Student: The target is stage V sporulation protein S from Desulfitobacteriaceae: MENNSIGRKVTLKVGGNTNPIALKAAIAGHLSYGGNTVLLDCIGVAPNYIATKAIILLRGHLSTVGKNLEAYPIFHEVMVDNPTDSPVKTGIRWILDLR

The starting binder is a nanobody, numbered sequentially along its chain: QVQLQESGGGLVQPGGSLRLSCAASGSIFRIILMGWYRQVPGKERELVATISPGDIEGFADSARGRFTISRGNAKNTVYLQMNNLKPEDTAVYYCWSLRLGGGLTETWGQGTQVTVSS

Computed backbone of the complex, before any changes:
Amino acid sequence: MENNSIGRKVTLKVGGNTNPIALKAAIAGHLSYGGNTVLLDCIGVAPNYIATKAIILLRGHLSTVGKNLEAYPIFHEVMVDNPTDSPVKTGIRWILDLR
Amino acid sequence: QVQLQESGGGLVQPGGSLRLSCAASGSIFRIILMGWYRQVPGKERELVATISPGDIEGFADSARGRFTISRGNAKNTVYLQMNNLKPEDTAVYYCWSLRLGGGLTETWGQGTQVTVSS
Repeated sequence: MENNSIGRKVTLKVGGNTNPIALKAAIAGHLSYGGNTVLLDCIGVAPNYIATKAIILLRGHLSTVGKNLEAYPIFHEVMVDNPTDSPVKTGIRWILDLR
Repeated sequence: QVQLQESGGGLVQPGGSLRLSCAASGSIFRIILMGWYRQVPGKERELVATISPGDIEGFADSARGRFTISRGNAKNTVYLQMNNLKPEDTAVYYCWSLRLGGGLTETWGQGTQVTVSS
């Protein structure tokens, strides 16, 4: 099975009601096929908790097959069409790669 | 084996819309991703959008904001709604699936041509 999608990034939407097991599966699919970097965009508490849970579950699975999930968060600011003088909604983007 | 049947391609003017459909059949029990790639002649296939169990949507940067992906009532049918189409969206669009059994198995559709021109 050959992989033609070297160095690609895929952004996954994480909502407040996203199922963590389903999110784990989506991340795994994208990381396993194509060697993609997976980005999780999370605004607010619930999406971040869901992303963290999915990452932890995936790290557990990958360790059983000798693979390391690299995951780190960065601030990711979203500009809101203006209702206020402070226009920025601060989210977290999780950056996921296999090592 | 999985078979994928695409439909919905065609000729459309800039700014127009098309809806692509893909129906999966056969051994579909363990499909973990379905979605769309596209290919311009002379270039590698590029990811457009995916959808997974729990309806987790993934998008390449080129598709975000203009395209949406959804699953039909039958769960084995996936739709790509393409809005505000531009000439650079001209490509062959392939339905794609990834199945997890004893390993990962991908299946490609035959492709459907999308042409955006005046």

Where does it sit?

Tutor: CDR2 pairs with the target strand carrying Thr11 and Lys13 and leans on a helix including Ala22, Ala26 and His30. CDR3 meets target Ser32 and Tyr33. All structures and outcomes here are computed predictions, not laboratory measurements.

Student: I'll name mutations on the binder and their contacts on the target. Ile56 nestles among Leu12, Thr18, Ala22, Leu23 and Ala26, Gly58 grazes the strand, and Leu104 touches Ser32. What does Ile56Asp+Gly58Pro+Leu104Asn do to binding?

Tutor: Predicted binding weakens, and no reliable pose emerges. Burying a charge among greasy residues is probably costly, and proline may disturb strand pairing.

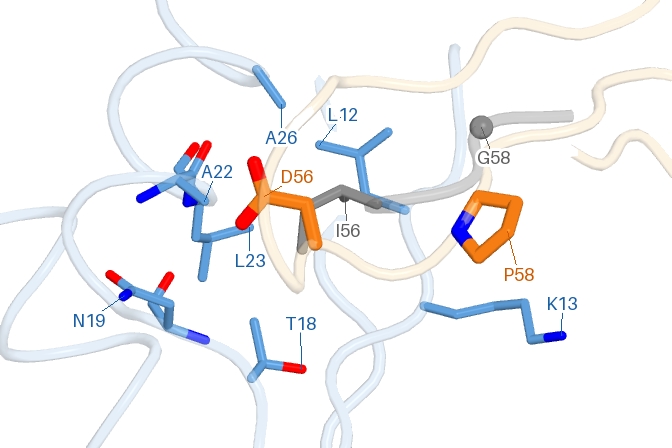
Ile56Asp+Gly58Pro near target Leu12, Ala22 and Leu23, with old side chains gray, new ones orange and target residues blue. Here and below, any dashes link polar atoms that lie close in one sampled model; the text goes by what most predictions agree on, which may be fewer bonds.

Student: Ile32 grazes Gly29, Ile56 fills that greasy patch, and Glu106 hydrogen-bonds to Tyr33. Is binding preserved, improved or reduced following Ile32Arg+Ile56Phe+Glu106Leu?

Tutor: Reduced, in the prediction. The mutant's placement is uncertain; phenylalanine may be too bulky for the patch.

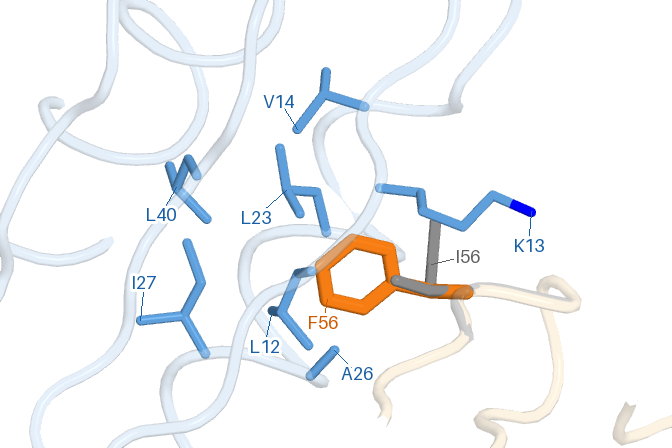
Ile56Phe near target Leu12, Leu23 and Ile27.

Student: Unlike Ile56, Leu100 has no lasting contact. Is Ile56Val+Leu100Ala a gain, a loss or neutral?

Tutor: A large predicted gain, so it becomes the parent for subsequent mutants. Val56 keeps the patch except Thr18, while binder Glu57 and Arg64 gain packing against Lys13 and Thr11 respectively. CDR2 may settle closer to the strand, but neither mutation can be credited alone.

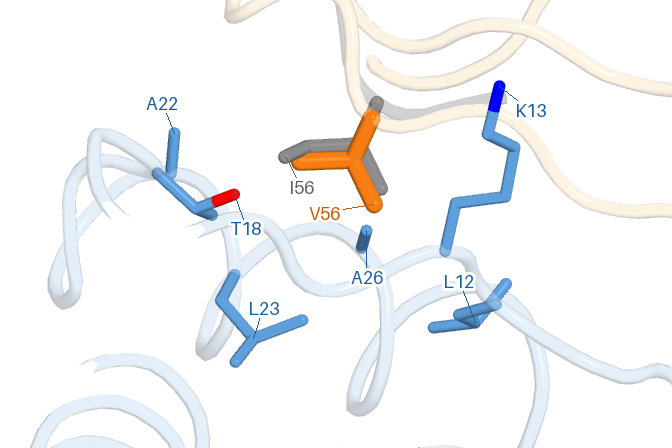
Ile56Val near target Leu12, Ala22 and Leu23.

Student: Ser52 skims Ala22 and Ala26, and Leu104 meets Ser32. If built, would Ser52Leu+Leu104Val beat the parent?

Tutor: Probably not; it is predicted to fall far short. It finds no dependable pose, perhaps because leucine crowds the helix.

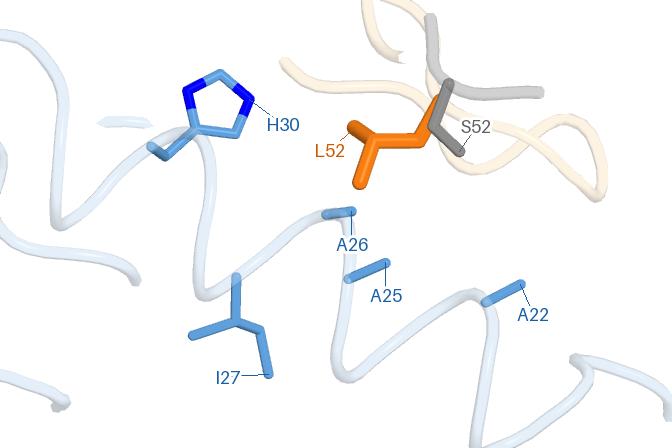
Ser52Leu near target Ala22 and Ala26.

Student: Gly58 grazes the strand, Phe59 bonds backbone to backbone with Thr11, and Leu104 touches Ser32. With Gly58Gln+Phe59Tyr+Leu104His, would the complex be more or less stable?

Tutor: Far less stable, as modelled, with no clear docking. There may be no room for a side chain at 58.

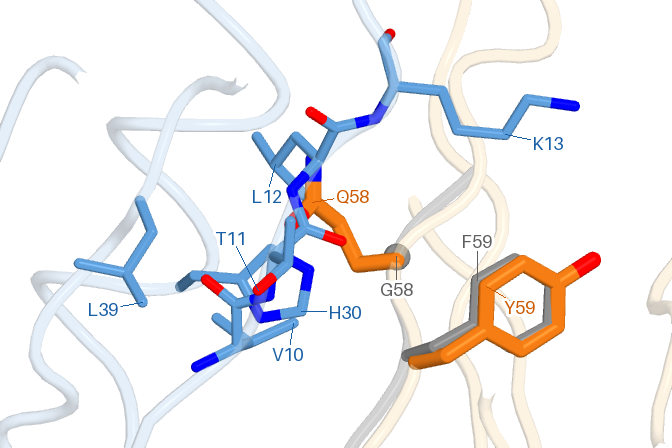
Gly58Gln+Phe59Tyr near target Val10, Thr11 and Leu12.

Student: Ser52 and Gly54 both brush Ala22. What consequence does Ser52Phe+Gly54Trp have?

Tutor: Predicted binding becomes much weaker. The pose is unresolved; two large rings plausibly push CDR2 off the helix.

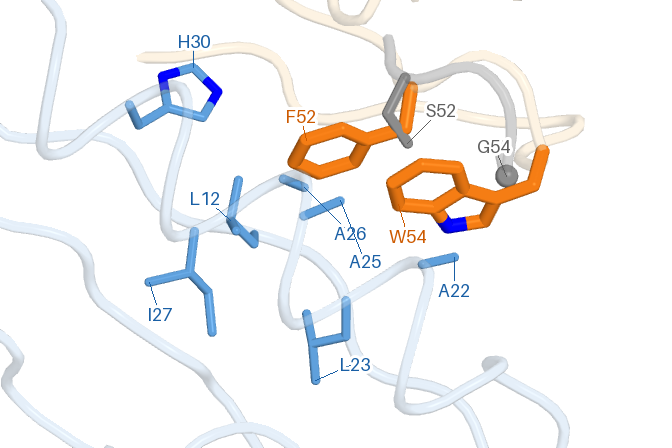
Ser52Phe+Gly54Trp near target Ala22 and Ala26.

Student: Val56 occupies the patch, and Glu57 holds Lys13 by a backbone bond and a salt bridge. Does Val56Ser+Glu57Phe preserve binding?

Tutor: Predicted binding is greatly reduced, without a trustworthy pose. Serine likely sacrifices hydrophobic packing, and phenylalanine cannot form the salt bridge.

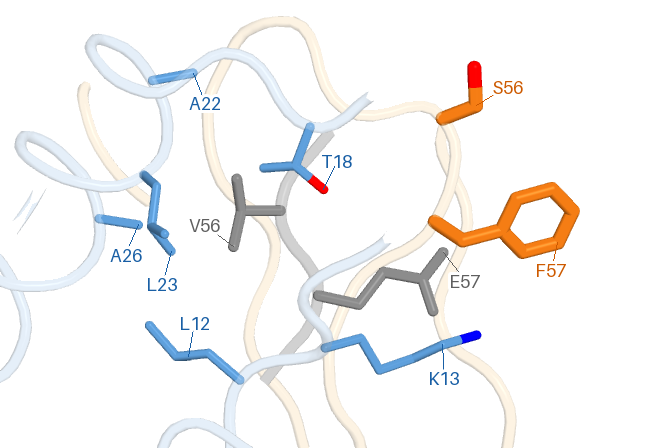
Val56Ser+Glu57Phe near target Leu12, Lys13 and Leu23.

Student: Ile32 skims Gly29, and Val56 touches Leu12, Ala22, Leu23 and Ala26. How would you label Ile32Leu+Val56Ile?

Tutor: A predicted gain, and the new parent. Ile56 touches the same residues and Leu32 nothing consistently, so contacts don't explain it. Valine is evidently dispensable.

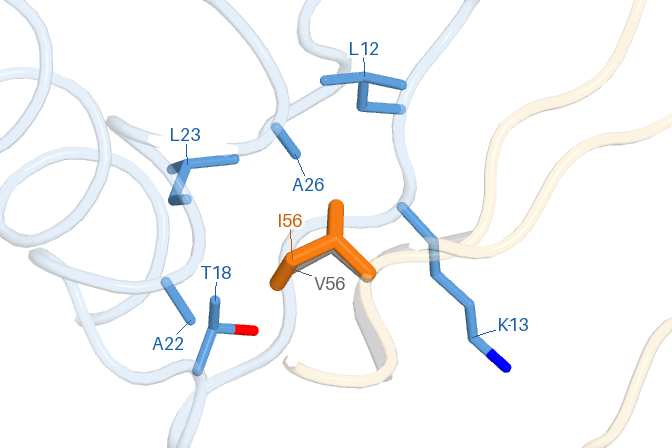
Val56Ile near target Leu12, Leu23 and Ala26.

Student: Ala100 has no steady partner, while Glu106 hydrogen-bonds to Tyr33. Would Ala100Leu+Glu106Ser outdo this parent?

Tutor: Probably not; its predicted binding is weaker. Ser106 touches Tyr33 without the hydrogen bond, and Glu57 loses packing on Lys13. Those losses may outweigh new helix contacts from binder Leu33 and Leu98, though Leu100 could also matter.

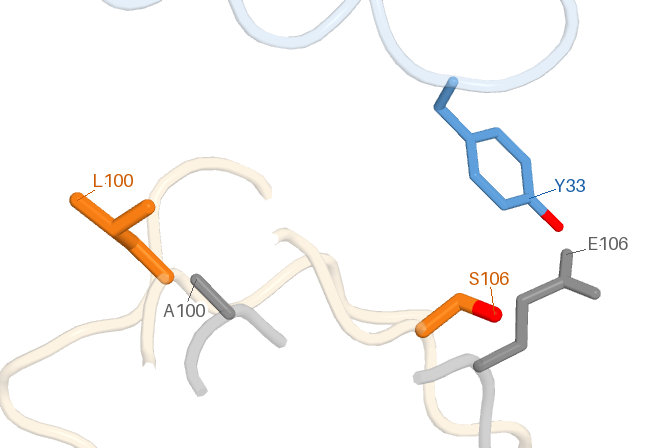
Ala100Leu+Glu106Ser with target Tyr33.

Student: Pro53, Asp55 and Ala100 all lack persistent contacts. How stable would the complex be with Pro53Ser+Asp55Gly+Ala100Leu?

Tutor: Much less stable, by prediction, with no settled placement. Contacts offer no explanation; CDR2 might become too flexible.

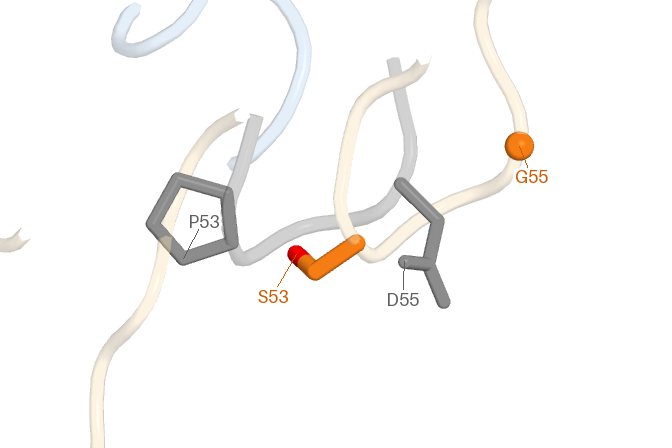
Pro53Ser+Asp55Gly, with no target residue close enough to draw.

Student: Leu33 rests on His30, while Gly58 and Phe59 line the strand. What follows from Leu33Ile+Gly58Asn+Phe59Met?

Tutor: Computed binding becomes far weaker. No convincing pose appears, and crowding at 58 is again a suspect.

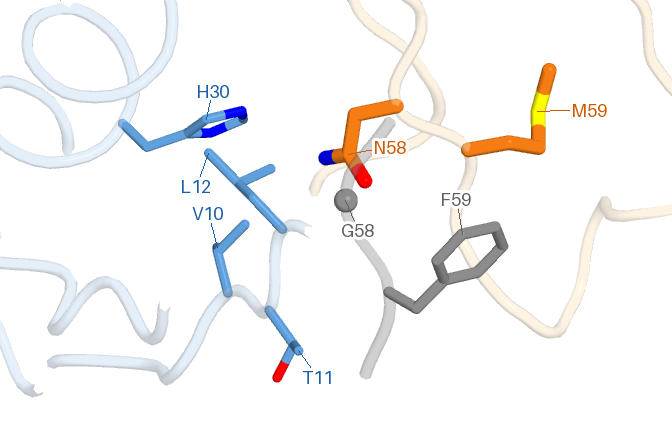
Gly58Asn+Phe59Met near target Val10, Thr11 and His30.

Student: Thr50 hydrogen-bonds to His30, and Phe59 pairs with Thr11. Does Thr50Leu+Phe59Gln improve or reduce binding?

Tutor: It sharply reduces predicted binding, leaving the pose uncertain. Leucine's side chain cannot hydrogen-bond to His30, which may contribute.

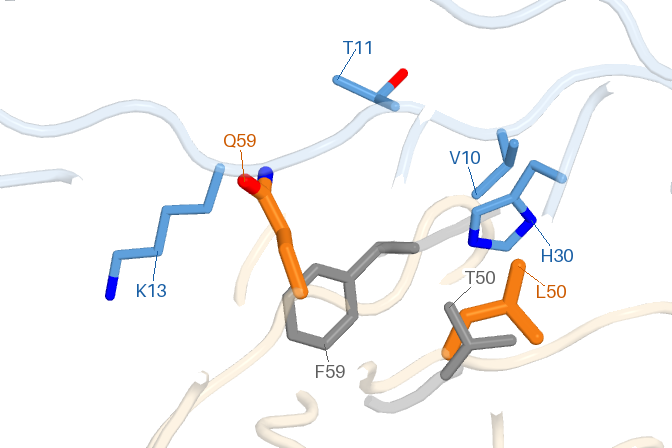
Thr50Leu+Phe59Gln near target Thr11 and His30.

Student: Gly54 brushes Ala22, and Leu104 touches Ser32. Gain, loss or neutral for Gly54Gln+Leu104Tyr?

Tutor: A large predicted loss. Yet Gln54 packs against Ala22, Tyr104 against Ser32, and binder Leu98 now reaches Gly29. These contacts don't account for the loss: touching more need not mean fitting better.

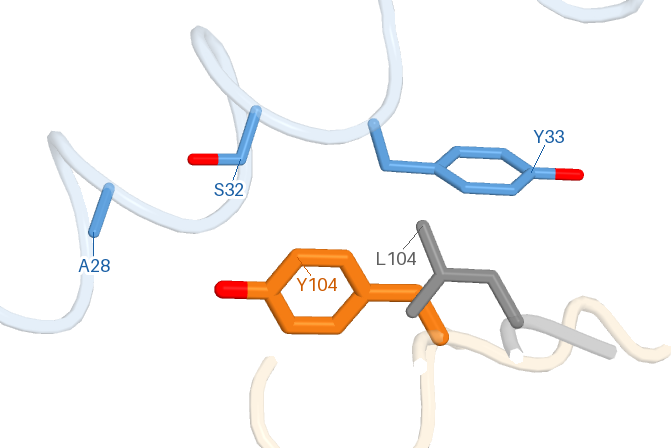
Leu104Tyr near target Ala28, Ser32 and Tyr33.

Student: Glu57 pairs with Lys13, and Leu104 meets Ser32. Would Glu57Trp+Leu104Asn beat the parent?

Tutor: Probably not; it is expected to trail badly. It has no reliable pose, possibly because the salt bridge is gone.

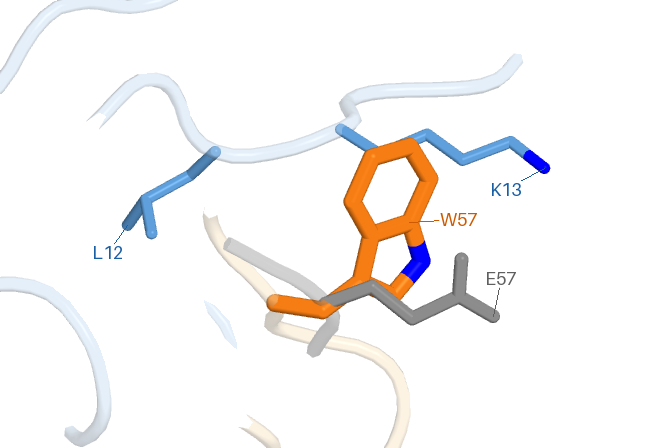
Glu57Trp near target Leu12 and Lys13.

Student: Gly58 skims Val10 through Leu12, and Phe59 bonds to Thr11. Would Gly58Gln+Phe59Ser make the complex more or less stable?

Tutor: Far less stable in the prediction, with docking unresolved. Both mutations lie along the paired strand, so disturbed pairing seems likely.

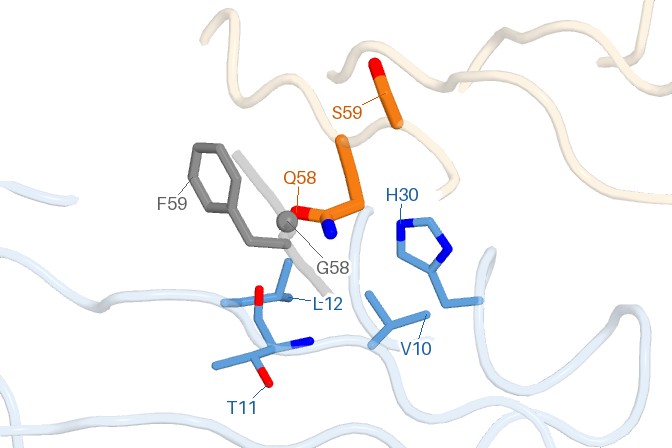
Gly58Gln+Phe59Ser near target Val10, Thr11 and Leu12.

Student: Ser52 grazes Ala26, and Leu98 leans on Tyr33. What does Ser52Leu+Leu98Val do?

Tutor: Modelled binding becomes much weaker, without a clear pose. Every mutant enlarging 52 has suffered, suggesting tight space, though valine may also reach Tyr33 poorly.

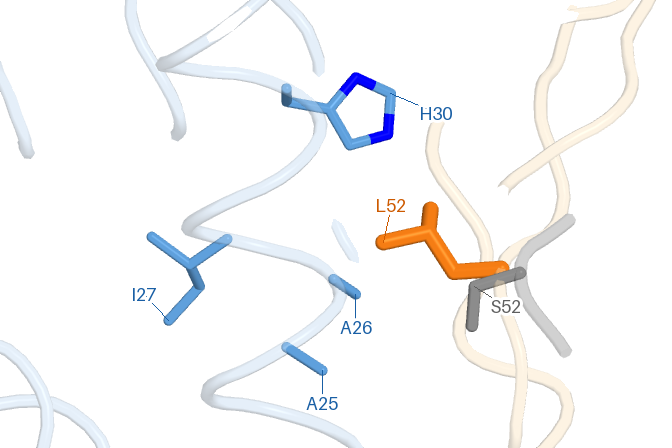
Ser52Leu near target Ala26 and His30.

Student: Pro53 has no lasting contact, Phe59 pairs with Thr11, and Glu106 hydrogen-bonds to Tyr33. Is binding preserved, improved or reduced with Pro53Val+Phe59Tyr+Glu106Pro?

Tutor: Improved, by prediction, making this the parent. Val53 grazes Ala22, Tyr59 keeps the backbone bond and adds packing on Lys13, and Pro106 rests on Tyr33. Binder Leu32 gains Ala25, Ile56 trades Ala26 for Thr18, and Leu104 leaves Ser32. The new packing may help, and the hydrogen bond to Tyr33 appears dispensable.

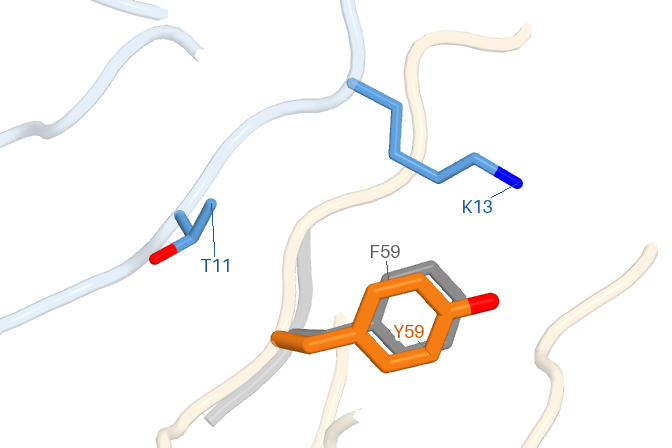
Phe59Tyr near target Thr11 and Lys13.

Student: Ile56 now touches Leu12, Thr18, Ala22 and Leu23, and Gly58 still skims the strand. What label does Ile56Met+Gly58Pro get?

Tutor: A large predicted loss, with no dependable placement. Proline may distort the strand, and flexible methionine may fit the patch less snugly.

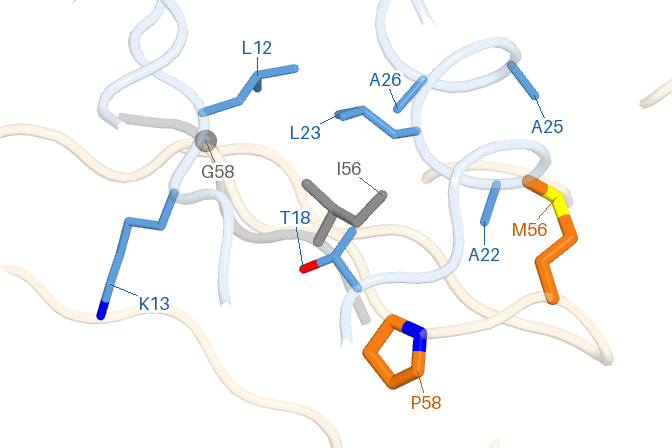
Ile56Met+Gly58Pro near target Leu12, Ala22 and Leu23.

Student: Leu32 touches Ala25, Ile56 the patch and Gly58 the strand. Would Leu32Ser+Ile56Met+Gly58Asn raise or lower the complex's stability?

Tutor: Predicted stability drops steeply, and the pose is uncertain. Replacing Gly58 is again a plausible cause, alongside lost hydrophobic packing.

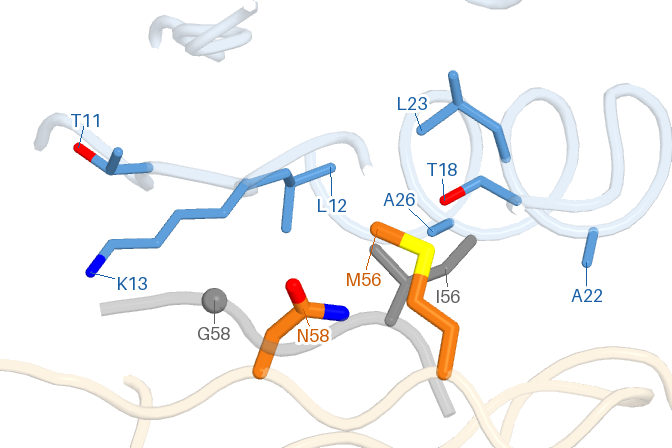
Ile56Met+Gly58Asn near target Thr11, Leu12 and Leu23.

Student: Which design is best overall?

Tutor: The one carrying Ile32Leu+Pro53Val+Phe59Tyr+Leu100Ala+Glu106Pro, which has a confidently modelled interface and is predicted to bind far better than the start: QVQLQESGGGLVQPGGSLRLSCAASGSIFRILLMGWYRQVPGKERELVATISVGDIEGYADSARGRFTISRGNAKNTVYLQMNNLKPEDTAVYYCWSLRAGGGLTPTWGQGTQVTVSS

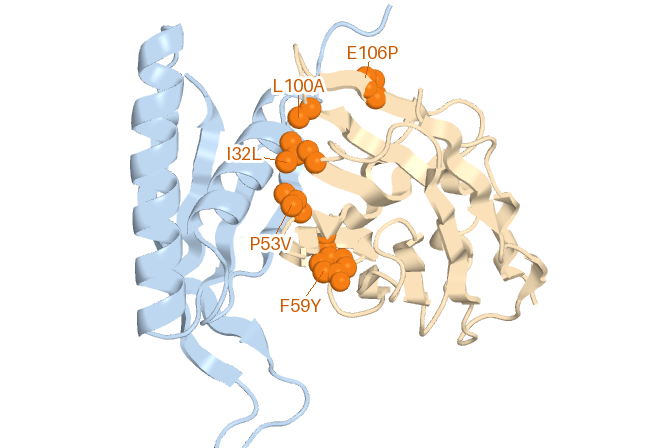
The final complex, target pale blue and binder pale orange, with side chains that differ from the start as orange spheres.

Student: What does this target want from a binder?

Tutor: The predictions favor a CDR2 that pairs with the target strand through the backbones of 57 and 59, with Glu57 offering a negative charge and Tyr59 a ring to target Lys13. They favor isoleucine or valine at 56 for the hydrophobic patch, and Thr50 as a hydrogen-bond partner for target His30.

Around that core, binder Leu32 and Leu33 cover the helix, Leu47 meets target Val10, and Trp96, Leu98 and Pro106 give target Tyr33 a nonpolar cradle. Framework Glu44 and Arg64 form salt bridges with target Arg8 and Asp41 respectively. Ala100 is present in every improved design despite making no steady contact.

Since mutations always come in groups, rules for single positions are inferences. Still, the predictions favor keeping Gly58 and Leu104, and avoiding bulk at 52 and 54, polar residues at 56, and aromatic residues at 57.